# A nanobody against a ProQ/FINO family protein

The target is a ProQ/FINO family protein from Escherichia coli: MSTSLKHKQMMEEVIVFLCSRFPKAFSQERSGIRPLKKDILEDIIHELGHDGFRYPVRRALIYYQTRQHYLLKIIRGKWRRDLYGNRIALITQCEKDYAQKKLDNIIASKRLKNNQKHPPQSS

The starting nanobody, numbered sequentially along its chain: QVQLQESGGGLVQAGGSLRLSCKASGITYSRNLRTWYRQAPGKERELVALITSGGEPYTVDSVKGRFTISRDNVQNTVYLEMNNLKPEDTAVYYCNALVIETQEQYWGQGTQVTVSS

The predicted pose of the binder on its target:
Amino acid sequence: MSTSLKHKQMMEEVIVFLCSRFPKAFSQERSGIRPLKKDILEDIIHELGHDGFRYPVRRALIYYQTRQHYLLKIIRGKWRRDLYGNRIALITQCEKDYAQKKLDNIIASKRLKNNQKHPPQSS
Amino acid sequence: QVQLQESGGGLVQAGGSLRLSCKASGITYSRNLRTWYRQAPGKERELVALITSGGEPYTVDSVKGRFTISRDNVQNTVYLEMNNLKPEDTAVYYCNALVIETQEQYWGQGTQVTVSS
């Protein structure tokens, strides 16, 4: 198994671990994805009690927060939530604009790769 | 039916070594993340180490360099090699399997590790 594939599988498995440990904050289901507290990594490490898991958790969080479905929840949402699902901060317009820019880049990249297979469609 | 069985615990003097094993049955052909936890008397259960299905190991800072987690996917067994043991490592050690496809967790019964000074 290539190093890149192993790394992706690690992030996916750590995400499932986070969903299991903190189910009010993380979800594999699109409908359950919620915007996260900006420094939630520190809260996770505090709850796990040790800094030794920082690297895999940080990588998993980056992967989780850069997915299209997460970015949509930032753009359309109002509140960031802590590990227990509590509303703790408003999403700023600056943060929504940044998320929209990242989402646009993801969509543009997919269209460049798929245009040969499927004609563009207006909607 | 998924079952996890820990073994290898016992009494050892400080500075000594132990190797814990956790054999799983009933999860063949599933991706599973495996973890070791420990619980000392009067304390909460704490994470010690985890290993991904692809074999990437991670340990907490307090045991880094002394404990090594590994897995044998043919035998469905996960190991915790514990070296330079200290009295503060005294705890019941539990293994856990998290099946990735179902998100179901399974726990072993625990094995006692006692480190005397």

All structures and effects here come from computational predictions of the binding interface, not from measurements.

## Position 58 and the CDR3 loop

The first mutant is Y58->E, in the binder's CDR2, where the tyrosine rests on the target's M10, F53 and P56. This swap is predicted to be detrimental to binding. Glutamate reaches the same residues, while elsewhere the binder's E56 meets the target's K6 and its L33 shifts from the target's E13 to F17. A charged carboxylate probably suits this nonpolar patch less well than a ring. The starting sequence remains the working design.

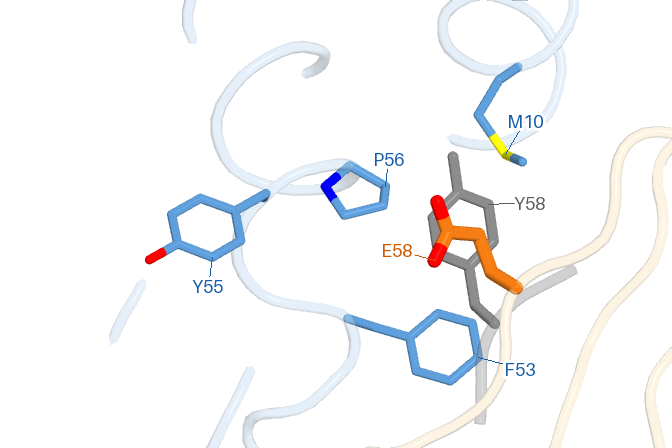
Y58->E beside the target's M10, F53, Y55 and P56, with the old side chain gray, the new one orange and the target's residues blue. These views use one predicted model apiece and draw its polar contacts as dashes; the discussion ignores those that don't recur across predictions.

In CDR3, Q103->N shortens a binder side chain that lies against the target's V16. The swap lowers predicted affinity and is set aside. Asparagine only grazes the target's V16 and Q28. It has the same amide as glutamine but one methylene fewer, so the likely problem is reach.

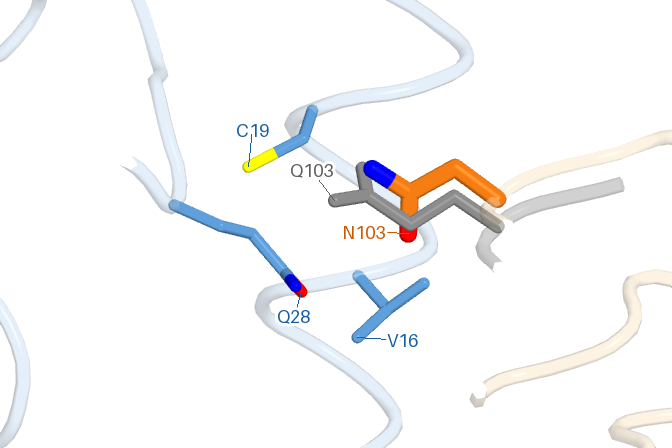
Q103->N with the target's V16, C19 and Q28.

Also in CDR3, the binder's I100 leans on the target's E13 and V16. Under I100->H, predicted affinity goes up, and this mutant becomes the working design. Histidine keeps both partners and adds the target's E12. Its compact, polar ring plausibly suits a spot where acidic and nonpolar residues meet. Other changes may contribute: the binder's R31 settles against the target's Q9 and its L33 moves from E13 to F17, although its D61 loses a hydrogen bond to the backbone of the target's G52.

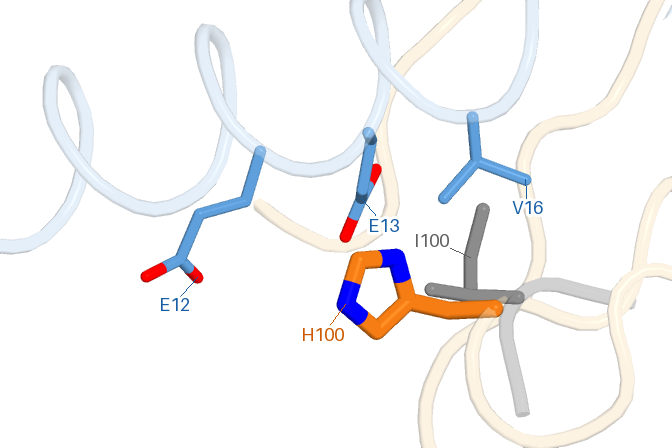
I100->H with the target's E12, E13 and V16.

Y58->V puts a small, branched side chain in place of the binder ring that covers the target's M10, F53 and P56. Applied to the working design, it is predicted to be highly detrimental, and tyrosine stays. No reliable binding arrangement emerges, so the new contacts are uncertain. Valine is hydrophobic, but probably too short and the wrong shape to cover the patch.

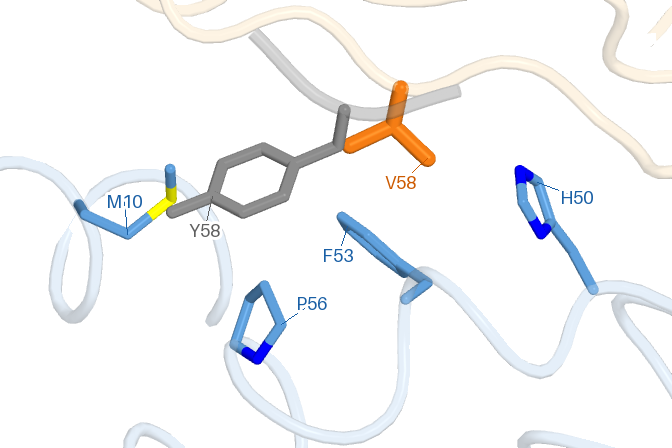
Y58->V with the target's M10, H50, F53 and P56.

## CDR2 and the target's first helix

The binder's E56 only brushes the target's K6, H7 and M10. Swapping it, as E56->M, raises predicted affinity, and methionine joins H100 in the working design. The new side chain lies snugly against all of these residues. A flexible, nonpolar chain can probably fit along the lysine's hydrocarbon stem, the histidine ring and the target's own methionine. A nearby lysine does not necessarily make an acid the best partner.

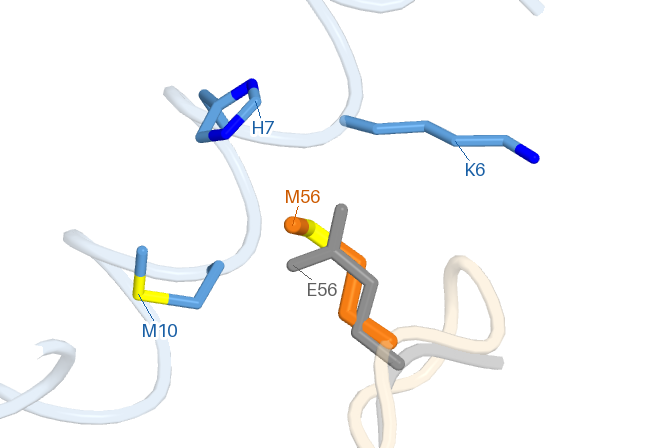
E56->M with the target's K6, H7 and M10.

Y58->H offers a smaller, more polar ring where the binder's tyrosine spans the target's M10, F53 and P56. Under this swap, modelled affinity goes down, and the working design is unchanged. Histidine still meets F53 and P56 but lets go of M10. Aromatic character alone seems insufficient, with ring size or polarity probably mattering too.

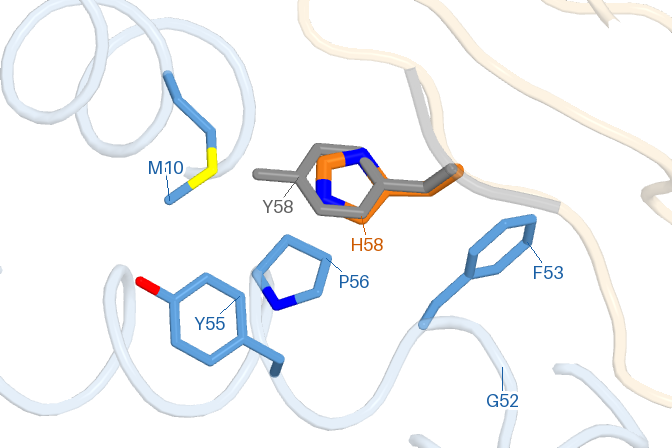
Y58->H with the target's M10, G52, F53, Y55 and P56.

Y58->F removes only the hydroxyl from that same ring on the target's M10, F53 and P56. The swap is predicted to be about neutral for binding, so the working design keeps tyrosine. Phenylalanine preserves the same contacts, which suggests that the six-membered ring does the work and the hydroxyl adds little.

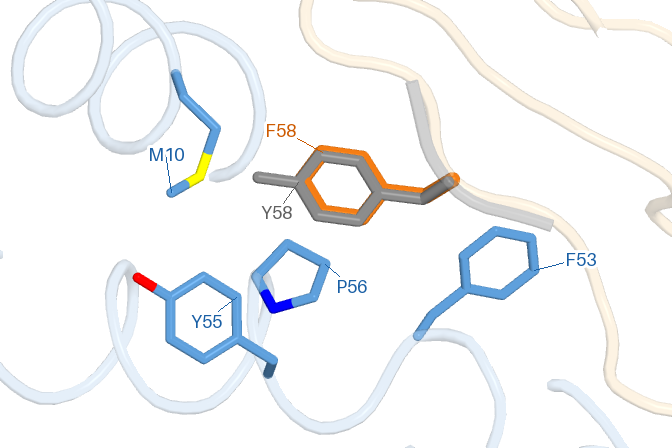
Y58->F with the target's M10, F53, Y55 and P56.

The binder's T52, in CDR2, sits against the target's M10. T52->R sharply lowers predicted affinity and is not kept. The model cannot place this mutant on the target with confidence. One reasonable inference is that a long, charged arginine does not fit where a compact threonine meets a nonpolar side chain.

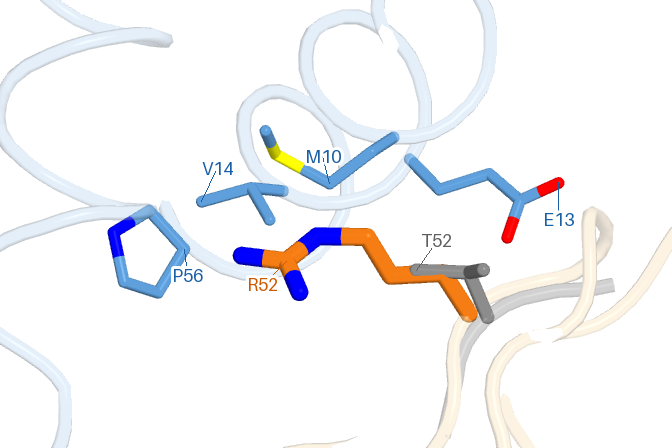
T52->R laid onto the working design's pose, with the target's M10, E13, V14 and P56.

G54->Y adds a large ring to CDR2 where the binder's glycine makes only glancing contact with the target's K6 and Q9. With this swap, expected affinity falls, so glycine stays. Tyrosine does pack against the target's M1 and Q9, and these added contacts do not explain the loss. Glycine may permit a loop shape that tyrosine strains, or the chain end at M1 may be too mobile to offer much support.

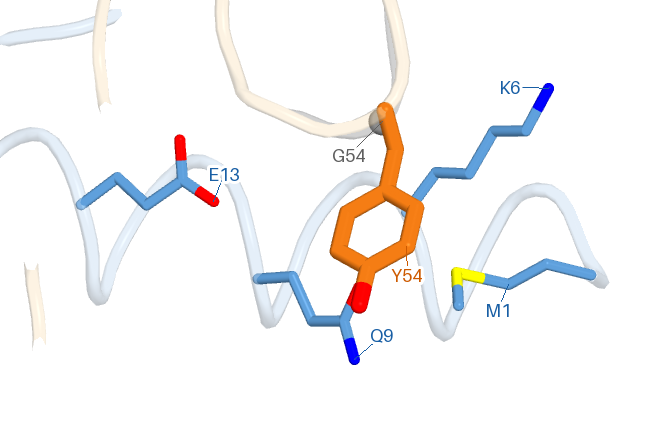
G54->Y with the target's M1, K6, Q9 and E13.

## Around the target's E13

In CDR3, H100->W enlarges the binder ring that touches the target's E12, E13 and V16. This mutant is predicted to bind less well, and histidine is retained. Tryptophan keeps E12 and V16 but loses E13, while far from the swap the binder's D61 comes against the target's D51. Taken with the isoleucine result, this suggests that the site prefers a modest, polar ring to either an aliphatic chain or greater bulk.

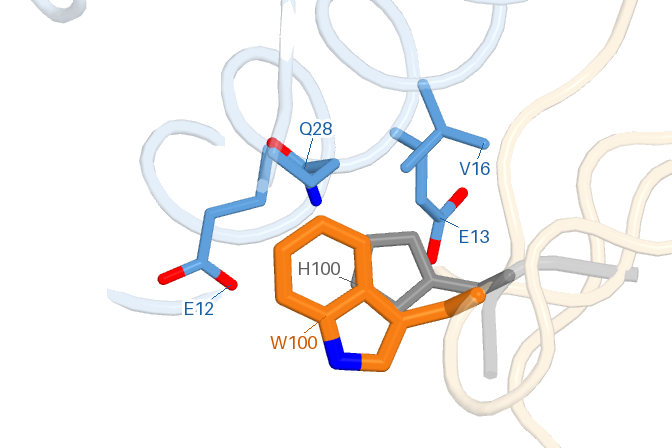
H100->W with the target's E12, E13, V16 and Q28.

The binder's S53, in CDR2, hydrogen-bonds to the target's E13 through both its backbone and its side chain. Adding a methyl group, as S53->T, greatly lowers predicted affinity, and the swap is dropped. Both kinds of hydrogen bond survive, and the only new contact is again the binder's D61 against the target's D51. The contacts do not explain so large a loss, though the branch may crowd the loop or distort its geometry.

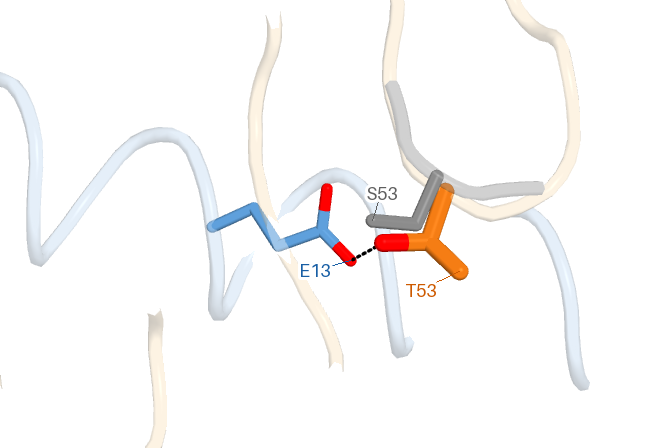
S53->T with the target's E13.

S53->R replaces the same hydrogen-bonding serine with a positive charge beside the target's E13. Under this swap, computed affinity drops steeply, and serine stays. The prediction yields no trustworthy complex. Opposite charges can attract, but arginine is probably far too long for a spot where the binder's backbone already reaches the glutamate.

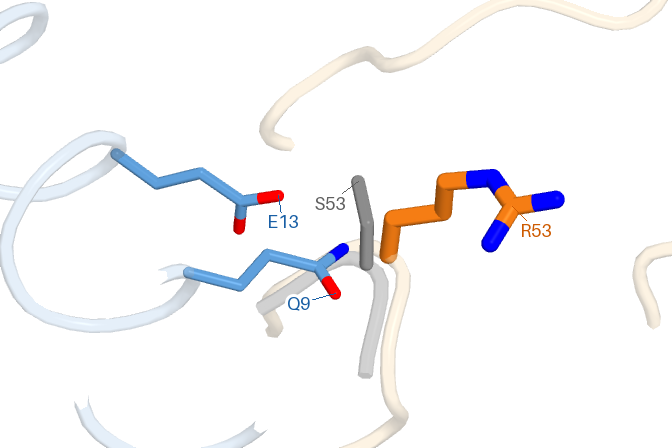
S53->R with the target's Q9 and E13.

## CDR1 and CDR2 on the target's F53 and E13

L50->V shortens a CDR2 side chain that rests on the target's F53. The swap is predicted to be very harmful to binding and is not carried forward. How this mutant would sit on the target is uncertain. Valine is shorter and branches closer to the backbone, so it may leave a gap beside the phenylalanine ring.

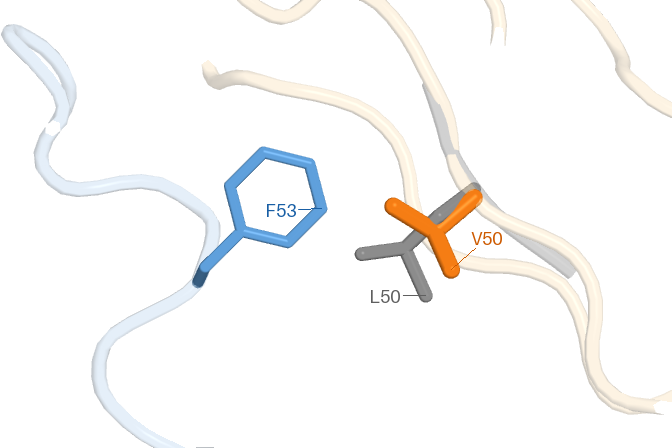
L50->V with the target's F53.

In CDR1, the binder's R31 forms salt bridges with the target's E12 and E13, packs against Q9 and E13, and hydrogen-bonds to the backbone of Q9. R31->H strongly lowers modelled affinity, so arginine remains. No dependable bound structure is found. Histidine is shorter and mostly uncharged at neutral pH, and probably cannot bridge the glutamates. A residue that helps at position 100 need not help elsewhere on the same acidic patch.

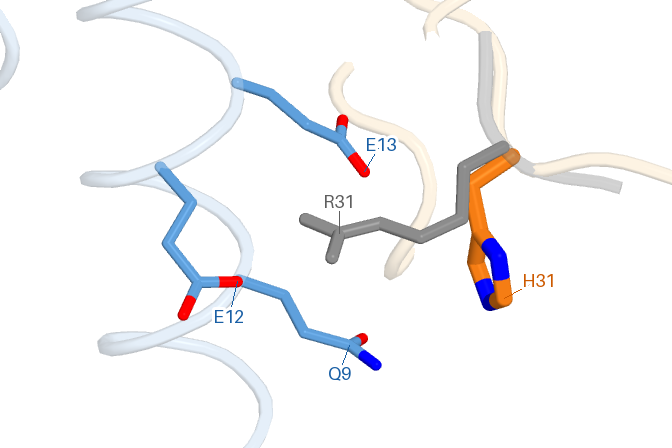
R31->H laid onto the working design's pose, with the target's Q9, E12 and E13.

S53->P alters both the backbone and the side chain through which the binder holds the target's E13. Under this swap, predicted affinity goes down a long way, and the working design stands. The model settles on no convincing placement. Proline has neither a backbone NH nor a hydroxyl to donate a hydrogen bond, and it restricts the loop. Together with threonine and arginine, it suggests that this position needs serine's small size as well as its donors.

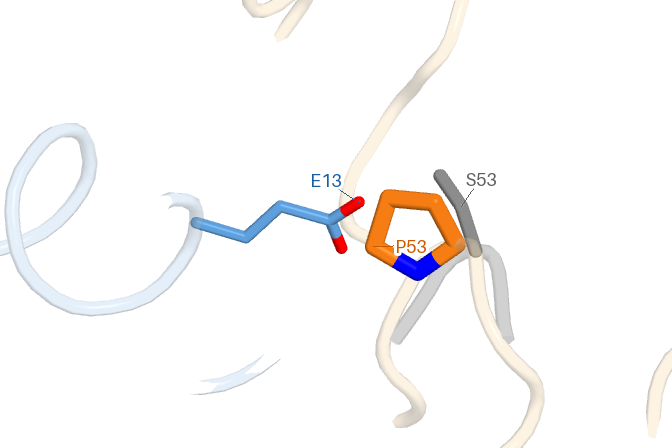
S53->P laid onto the working design's pose, with the target's E13.

Y58->I places a branched aliphatic chain where the binder's ring lies across the target's M10, F53 and P56. It is predicted to be severely detrimental and is not adopted. Isoleucine keeps F53 and P56 but loses M10, and the binder's L33 slips from the target's F17 back to E13. Valine and isoleucine fare worse here than even glutamate, so shape and reach appear to matter more than hydrophobicity alone.

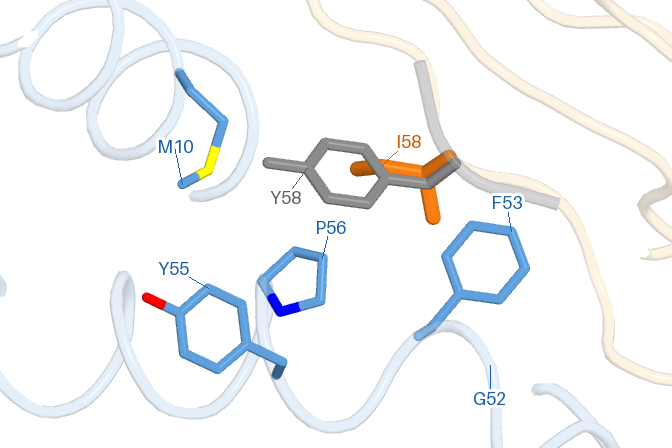
Y58->I with the target's M10, G52, F53, Y55 and P56.

## The whole interface

The best design carries I100->H and E56->M. Its interface is modelled with confidence, and it is predicted to bind far better than the starting nanobody.

Its sequence is: QVQLQESGGGLVQAGGSLRLSCKASGITYSRNLRTWYRQAPGKERELVALITSGGMPYTVDSVKGRFTISRDNVQNTVYLEMNNLKPEDTAVYYCNALVHETQEQYWGQGTQVTVSS

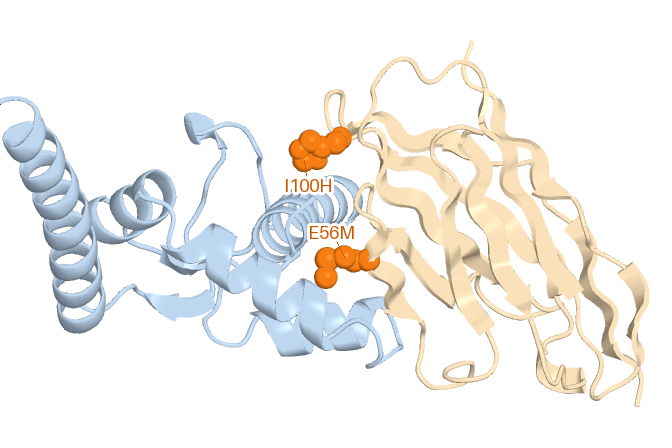
The final complex, with the target pale blue, the binder pale orange and the side chains changed from the start (I100->H and E56->M) as orange spheres.

At the target's acidic E12 and E13, the predictions favor a long, positive arginine at binder position 31, a small hydrogen-bonding serine at 53 and a compact, polar histidine at 100, which also covers the target's V16. Glutamine at 103 reaches V16 better than asparagine does.

On the surface formed by the target's M10, F53 and P56, they favor a six-membered aromatic ring at binder position 58, either tyrosine or phenylalanine, supported by leucine at 50 and threonine at 52. Methionine at 56 extends this packing to the target's K6 and H7. The binder's L33, L47, V60 and L98 add nonpolar contacts, and its E46 and Q105 add hydrogen bonds, but their importance is untested.

The predictions argue against bulky replacements at binder positions 52, 53, 54 and 100, against shorter side chains at 31, 50 and 103, and against charged, smaller or branched residues at 58. At 53, even an extra methyl group is best avoided, as is proline.